The target was a MIP18 family-like domain-containing protein.

Target sequence: MVTVDEVTRELEKVVDPEIGLPITEMHLVDEIDIKEDGILFIRYHLTAPFCPPIFAEDIGMNIRQLTSKLDGVKKVTVILHGHALANEINQRVNPDYTPPPSP

Starting nanobody, numbered sequentially along the chain: DVQLQASGGGSVQAGGSLRLSCVASQNIFDLTFIGWYRQVPGSQRERVALILSHGIDYAGSVEGRFTISRDNAKNSIYLQMNNLKPEDSAVYYCRAYYNRNYWGQGTQVTVSS

Predicted structure:
Amino acid sequence: MVTVDEVTRELEKVVDPEIGLPITEMHLVDEIDIKEDGILFIRYHLTAPFCPPIFAEDIGMNIRQLTSKLDGVKKVTVILHGHALANEINQRVNPDYTPPPSP
Amino acid sequence: DVQLQASGGGSVQAGGSLRLSCVASQNIFDLTFIGWYRQVPGSQRERVALILSHGIDYAGSVEGRFTISRDNAKNSIYLQMNNLKPEDSAVYYCRAYYNRNYWGQGTQVTVSS
Repeated sequence: MVTVDEVTRELEKVVDPEIGLPITEMHLVDEIDIKEDGILFIRYHLTAPFCPPIFAEDIGMNIRQLTSKLDGVKKVTVILHGHALANEINQRVNPDYTPPPSP
Repeated sequence: DVQLQASGGGSVQAGGSLRLSCVASQNIFDLTFIGWYRQVPGSQRERVALILSHGIDYAGSVEGRFTISRDNAKNSIYLQMNNLKPEDSAVYYCRAYYNRNYWGQGTQVTVSS
């Protein structure tokens, strides 16, 4: 069964291209939720709501790709919060994403 | 360690073209991102073009005029700069991330009107 430490070690390889630091060092990972059937949910934010969308998407795709390779992981959902285009980015990063209702 | 060697700068009249090269000391497939920044004296370095794992980013001021490309066999990236303007004059730096940020030495681009 995959552990939080194993997931975190992979997330340390994900770097914010604008700042040049691992997202874990920048405290951008808000939640790691590991289900018993190998389903993983990861939530993250960026330093500002207007960070270039392509950087936000690249980070989310890197999170999903790296954590999907861990033994025991069957599916990874990666959710960006707080970005102006979060719903669009989440749809691109996650094939089965359903946007939350508008506030 | 990653070593980056930038070259190809020079002087050109406005409307002209230049091609910058950056050679990396290792396989750039292992790099998280690699690309070009520029700096005018007295200003901060600004991003020009960046190859990411999942896309390519251009600064708005150069989009449509500059093209970044990659040749993995030569461990190199290039910046084709067309329709150059005096405001493109700067020292151009290549940057890569592997396990930390690496910067090449700059190459001067000077565009005269």

All structures and effects on binding described here were computed, not measured.

The first candidate, S53N+N101L, gave a predicted gain. In CDR2, N53 kept the serine's backbone hydrogen bond to target D58 and added one to target N62, plausibly because the amide reached farther. In CDR3, L101 traded a hydrogen bond to the backbone of target G20 for packing against that residue. Neither change could be credited alone, and both entered the template, the best design so far.

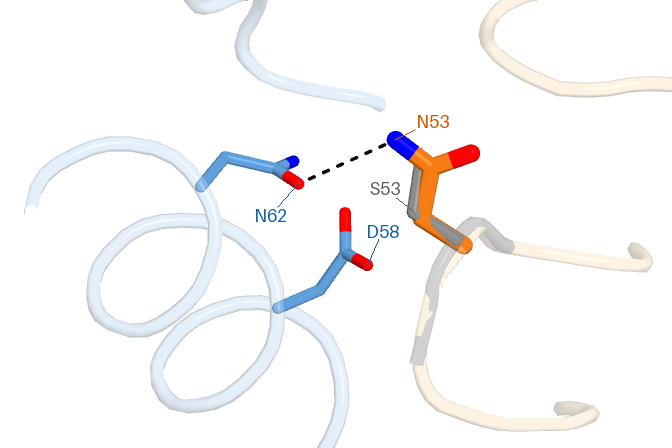
S53N beside target D58 and N62, with the old side chain gray, the new one orange and target residues blue. Here and below, any dashes link polar atoms that lie close in one sampled model; only those that persist from model to model count as bonds in the text.

Y97L, in CDR3, was predicted to weaken binding sharply. The tyrosine had rested against V15 and G20 in a target loop, whereas the leucine variant could not be placed reliably. A branched side chain may have been a poor substitute for the broad ring.

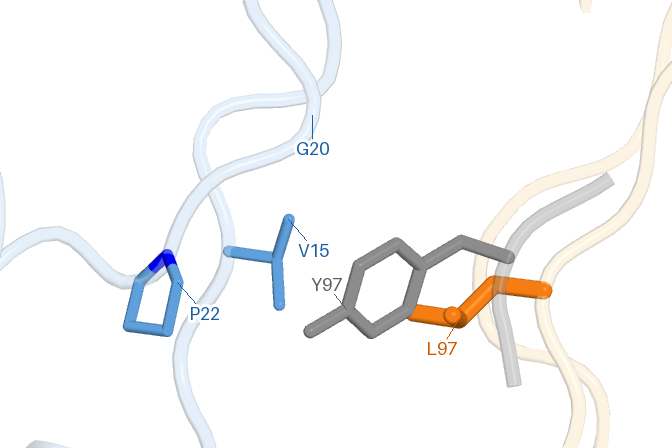
Y97L laid onto the template's pose, with target V15, G20 and P22.

H54R, in CDR2, also scored far below the template. The histidine had lain against helical target residues D58 and M61, hydrogen bonding to N62 and, through its own backbone, to D58. Arginine yielded no dependable binding geometry, and its long, charged side chain may not have suited a site occupied by a compact ring.

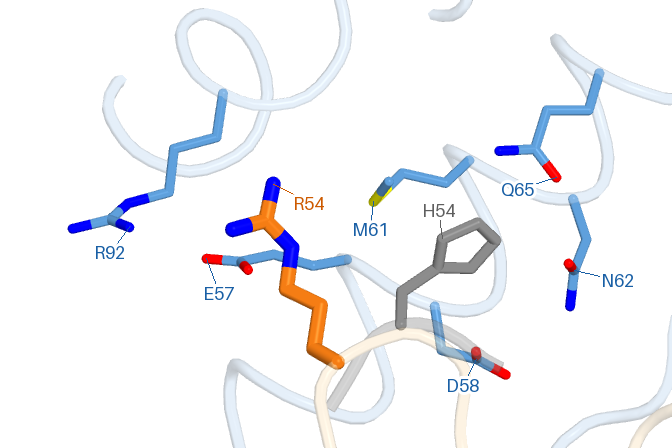
H54R with target E57, D58, M61, N62, Q65 and R92.

With D57Y, in CDR2, predicted affinity was higher. The aspartate had sat against the target's hydrophobic I54 and F55. Tyrosine kept those contacts and reached target P52, probably suiting this nonpolar patch better than a carboxylate did. In the binder's framework, Y37 gained a hydrogen bond to target E18 and R47 met target P52. The change was carried forward.

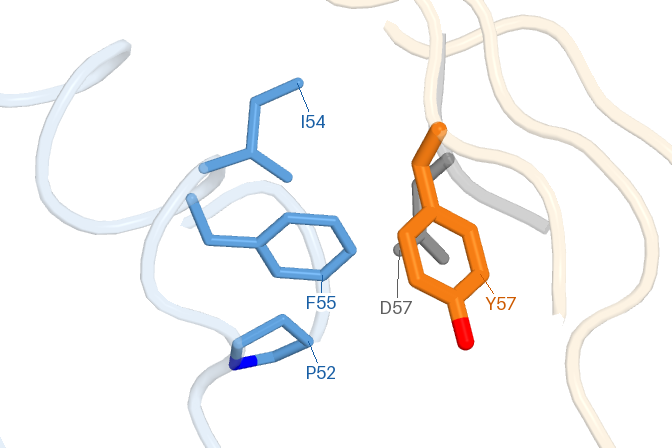
D57Y with target P52, I54 and F55.

L101D produced a predicted loss. Leucine had packed against target G20, but aspartate made no lasting contact, perhaps because its charge was unwelcome near target E18. Binder F33 also lost contact with target V15, and the new Y37 and R47 contacts disappeared.

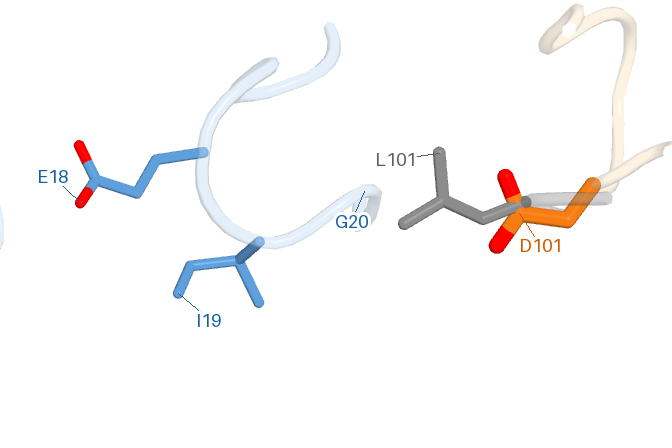
L101D with target E18, I19 and G20.

For G55E, in CDR2, predicted affinity was much lower. The glycine had made no persistent target contact and the variant's placement was uncertain, so contacts did not explain the result. The loop may have needed glycine's backbone freedom or small size.

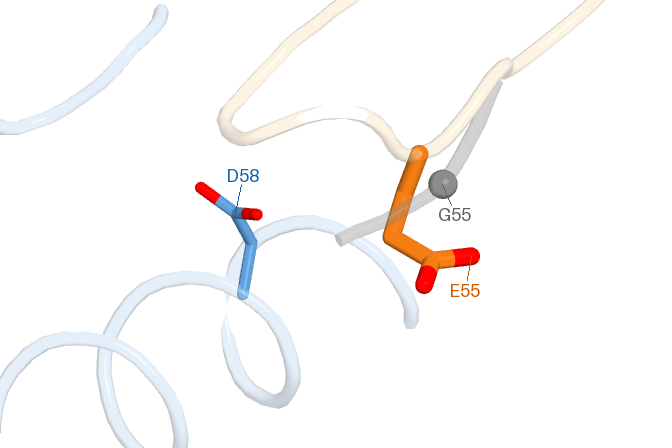
G55E laid onto the template's pose, with target D58.

F33Y, in CDR1, was predicted to strengthen binding. The ring stayed against target V15 and P17, while the tyrosine added packing with target D58 and hydrogen bonds to D58 and N62. The extra hydroxyl apparently let one side chain join the target's nonpolar loop residues to the polar part of its helix. Binder R95 also gained a salt bridge to target E18. This candidate became the template.

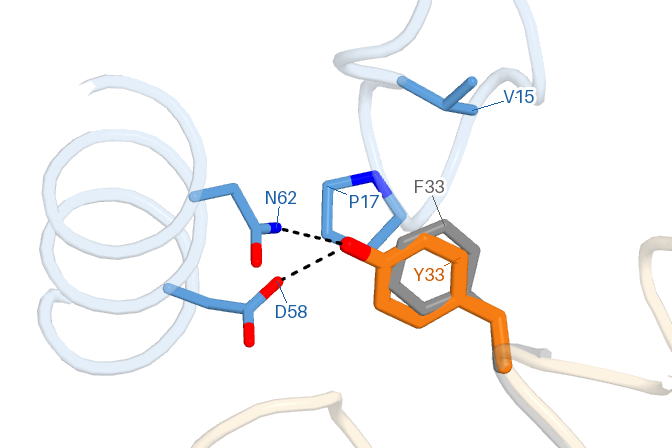
F33Y with target V15, P17, D58 and N62.

H54Y+R95Y brought a large predicted loss. Y54 kept the histidine's packing and backbone bond, but only leaned on target N62 instead of hydrogen bonding to it. In CDR3, Y95 lost both of the arginine's interactions, a hydrogen bond to the target P17 backbone and the E18 salt bridge. Binder Y37 let go of E18 too, and Y33 no longer packed against target D58. Removing a positive charge beside the acidic loop was a plausible cause, although the two changes were not separated.

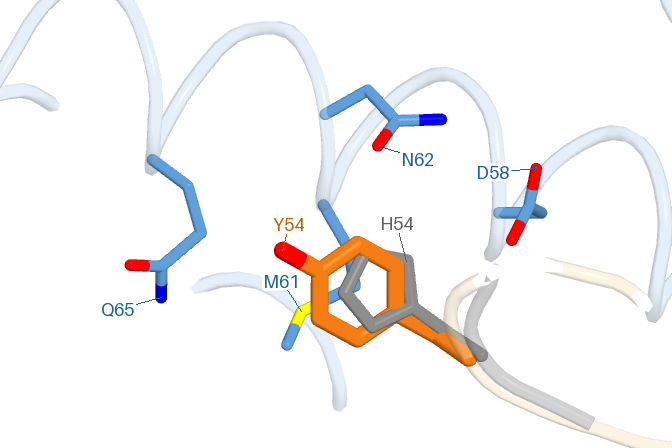
H54Y, from H54Y+R95Y, with target D58, M61, N62 and Q65.

Y33N scored far below the template. Of the tyrosine's four target partners, asparagine retained only P17, and binder R95 lost its salt bridge. Although polar, the side chain was probably too short to span loop and helix.

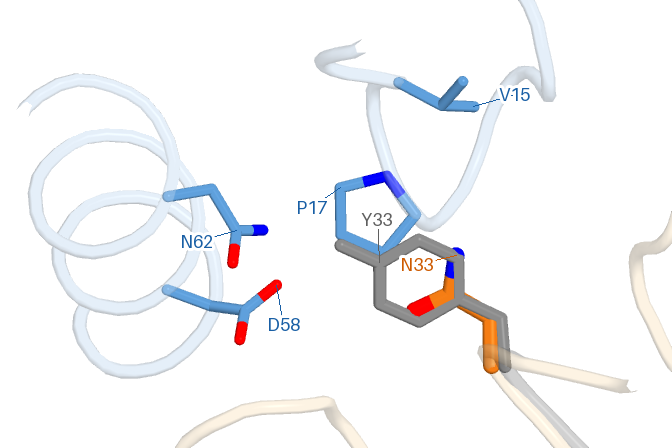
Y33N with target V15, P17, D58 and N62.

Y33R was likewise predicted to weaken binding greatly. Arginine touched target P17, hydrogen bonded to the V15 backbone and formed a salt bridge with D58. However, the bond to target N62 was gone, as were binder Y37's packing and R95's salt bridge with target E18. Length and complementary charge seemingly could not replace an aromatic ring here.

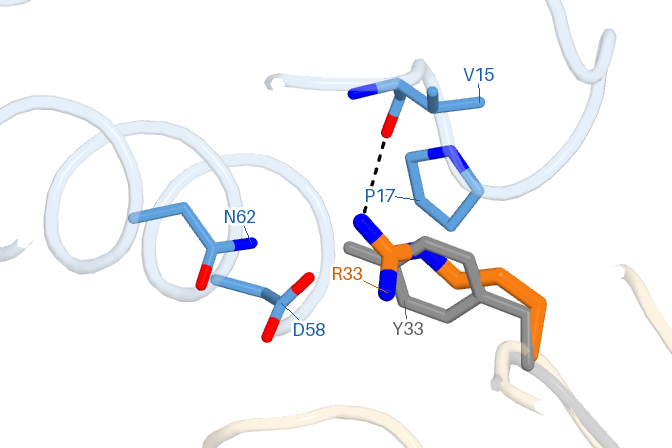
Y33R with target V15, P17, D58 and N62.

G55S lowered predicted affinity. Serine pressed against target I54, which the glycine in this template only grazed, but binder Y33's packing on target D58 and R95's salt bridge were lost. Together with G55E, this suggested that even a small side chain here could disturb contacts elsewhere.

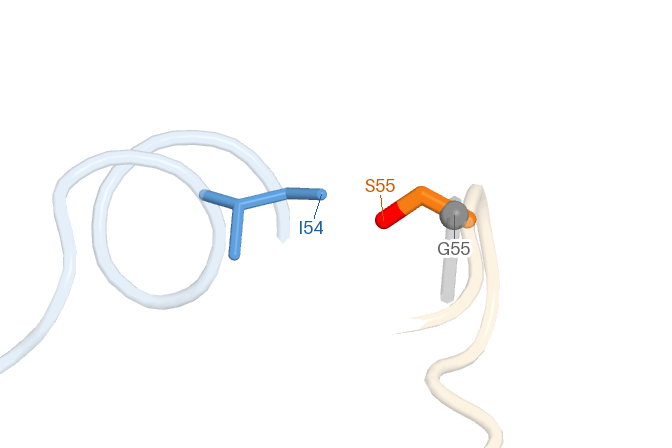
G55S with target I54.

L50M, in CDR2, scored about level with the template and was not adopted. Methionine preserved the leucine's contact with target F55 and also reached target P17. Either hydrophobic side chain appeared adequate, and the added contact brought no clear benefit.

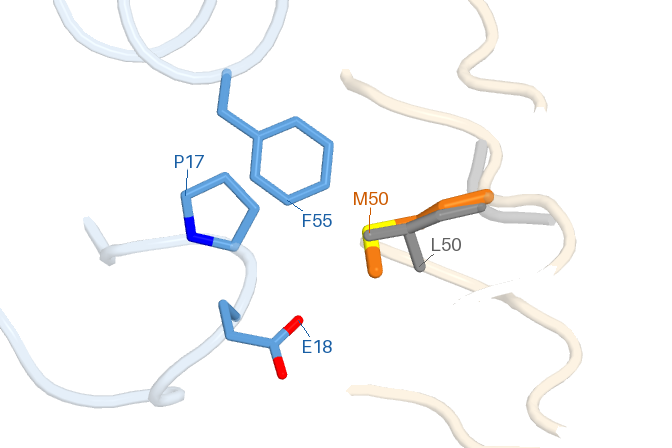
L50M with target P17, E18 and F55.

The CDR2 pair H54S+I56Y gave a predicted loss. S54 still contacted target D58 and M61 and added a hydrogen bond to D58, but lacked the histidine's bond to N62. Binder I56 had just brushed target I54, and Y56 found no regular partner. The salt bridge from binder R95 was again absent. Either change could have been responsible.

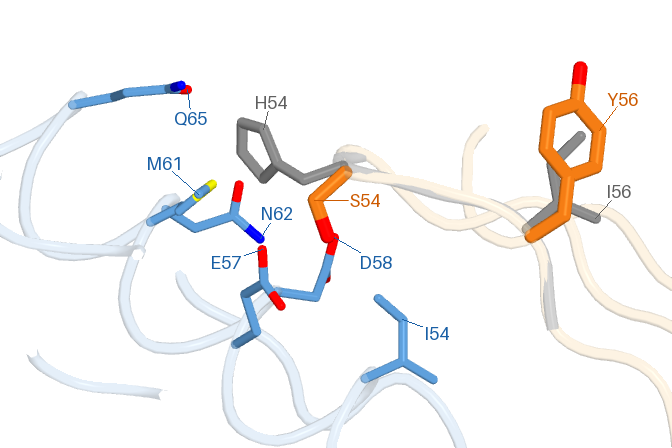
H54S+I56Y with target I54, E57, D58, M61, N62 and Q65.

Y33R+L101V was predicted to bind much more weakly. It replaced both the tyrosine spanning the target's loop and helix and the leucine against target G20, and no reliable arrangement of the complex emerged. Because Y33R alone had already caused a large predicted loss, the effect of valine remained unknown.

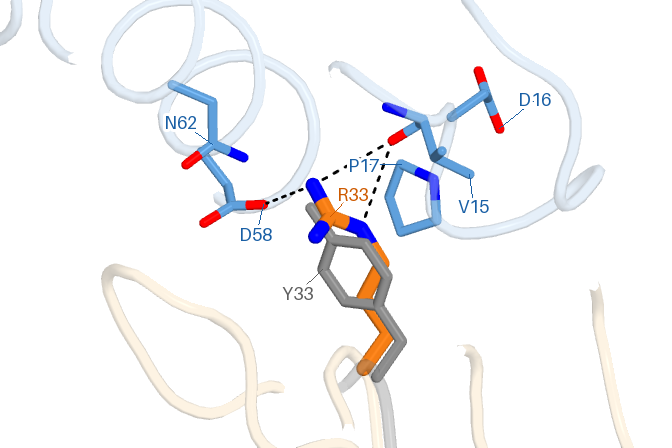
Y33R, from Y33R+L101V, with target V15, D16, P17, D58 and N62.

L101H scored below the template. Histidine gave up the leucine's contact with target G20, instead lying against E18 and hydrogen bonding to the P17 and E18 backbone. As with L101D, a polar replacement fared worse, suggesting that nonpolar packing at G20 was worth more than these hydrogen bonds.

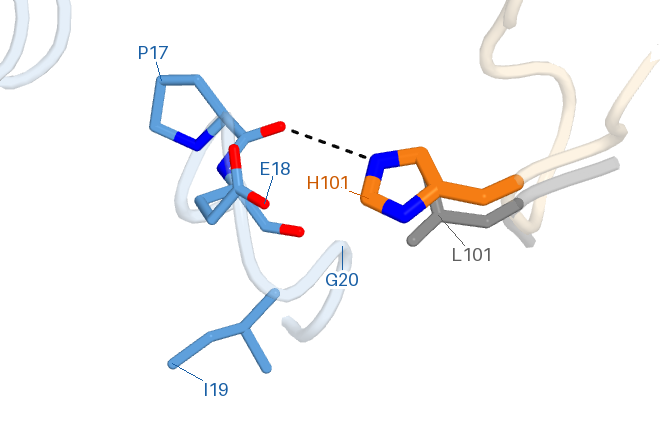
L101H with target P17, E18, I19 and G20.

Y97F left predicted affinity essentially unchanged, and tyrosine was retained. Phenylalanine made the same contacts with target V15 and G20. Set beside Y97L, this implied that the aromatic ring mattered and its hydroxyl was dispensable.

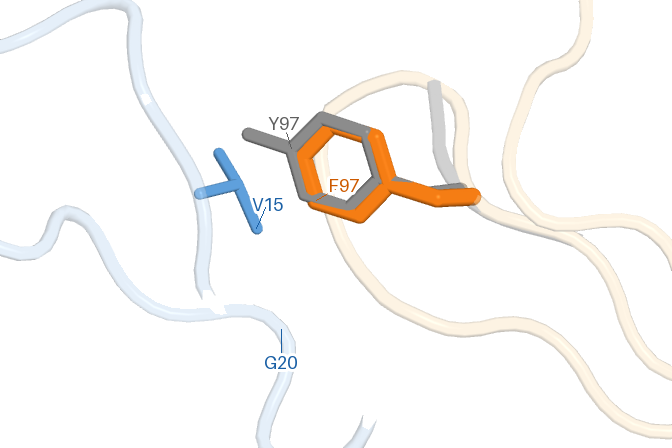
Y97F with target V15 and G20.

The best design overall carried F33Y+S53N+D57Y+N101L. It showed a large predicted gain over the starting nanobody, and its interface was modelled with confidence.

Final sequence: DVQLQASGGGSVQAGGSLRLSCVASQNIFDLTYIGWYRQVPGSQRERVALILNHGIYYAGSVEGRFTISRDNAKNSIYLQMNNLKPEDSAVYYCRAYYNRLYWGQGTQVTVSS

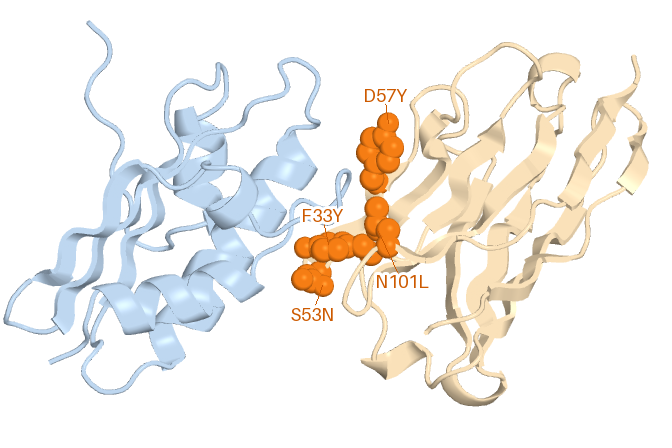
The final complex, with the target pale blue, the binder pale orange and the side chains that differ from the start as orange spheres.

The predictions favored a binder that gripped both the target's V15–G20 loop and its helical surface from I54 to N62. Tyrosine at binder position 33 linked the two, with its ring against V15 and P17 and hydrogen bonds to D58 and N62. Along the loop, the preferred binder residues were an aromatic at 97 and leucine at 101, while R95, Y37 and R47 surrounded target E18 with positive charge and hydrogen bonding. The target's nonpolar P52, I54 and F55 patch was best covered by binder Y57 and leucine or methionine at 50, alongside L52, which was never varied. Binder N53 and H54 supplied further hydrogen bonds to target D58 and N62.

The predictions disfavored losing the ring at binder position 33 or 97, replacing glycine 55, and placing arginine at 54 or aspartate or histidine at 101. Every candidate that replaced H54 or R95 scored lower, though mostly in paired changes. New hydrogen bonds or salt bridges did not by themselves ensure a predicted gain, particularly when existing contacts with target E18 were lost.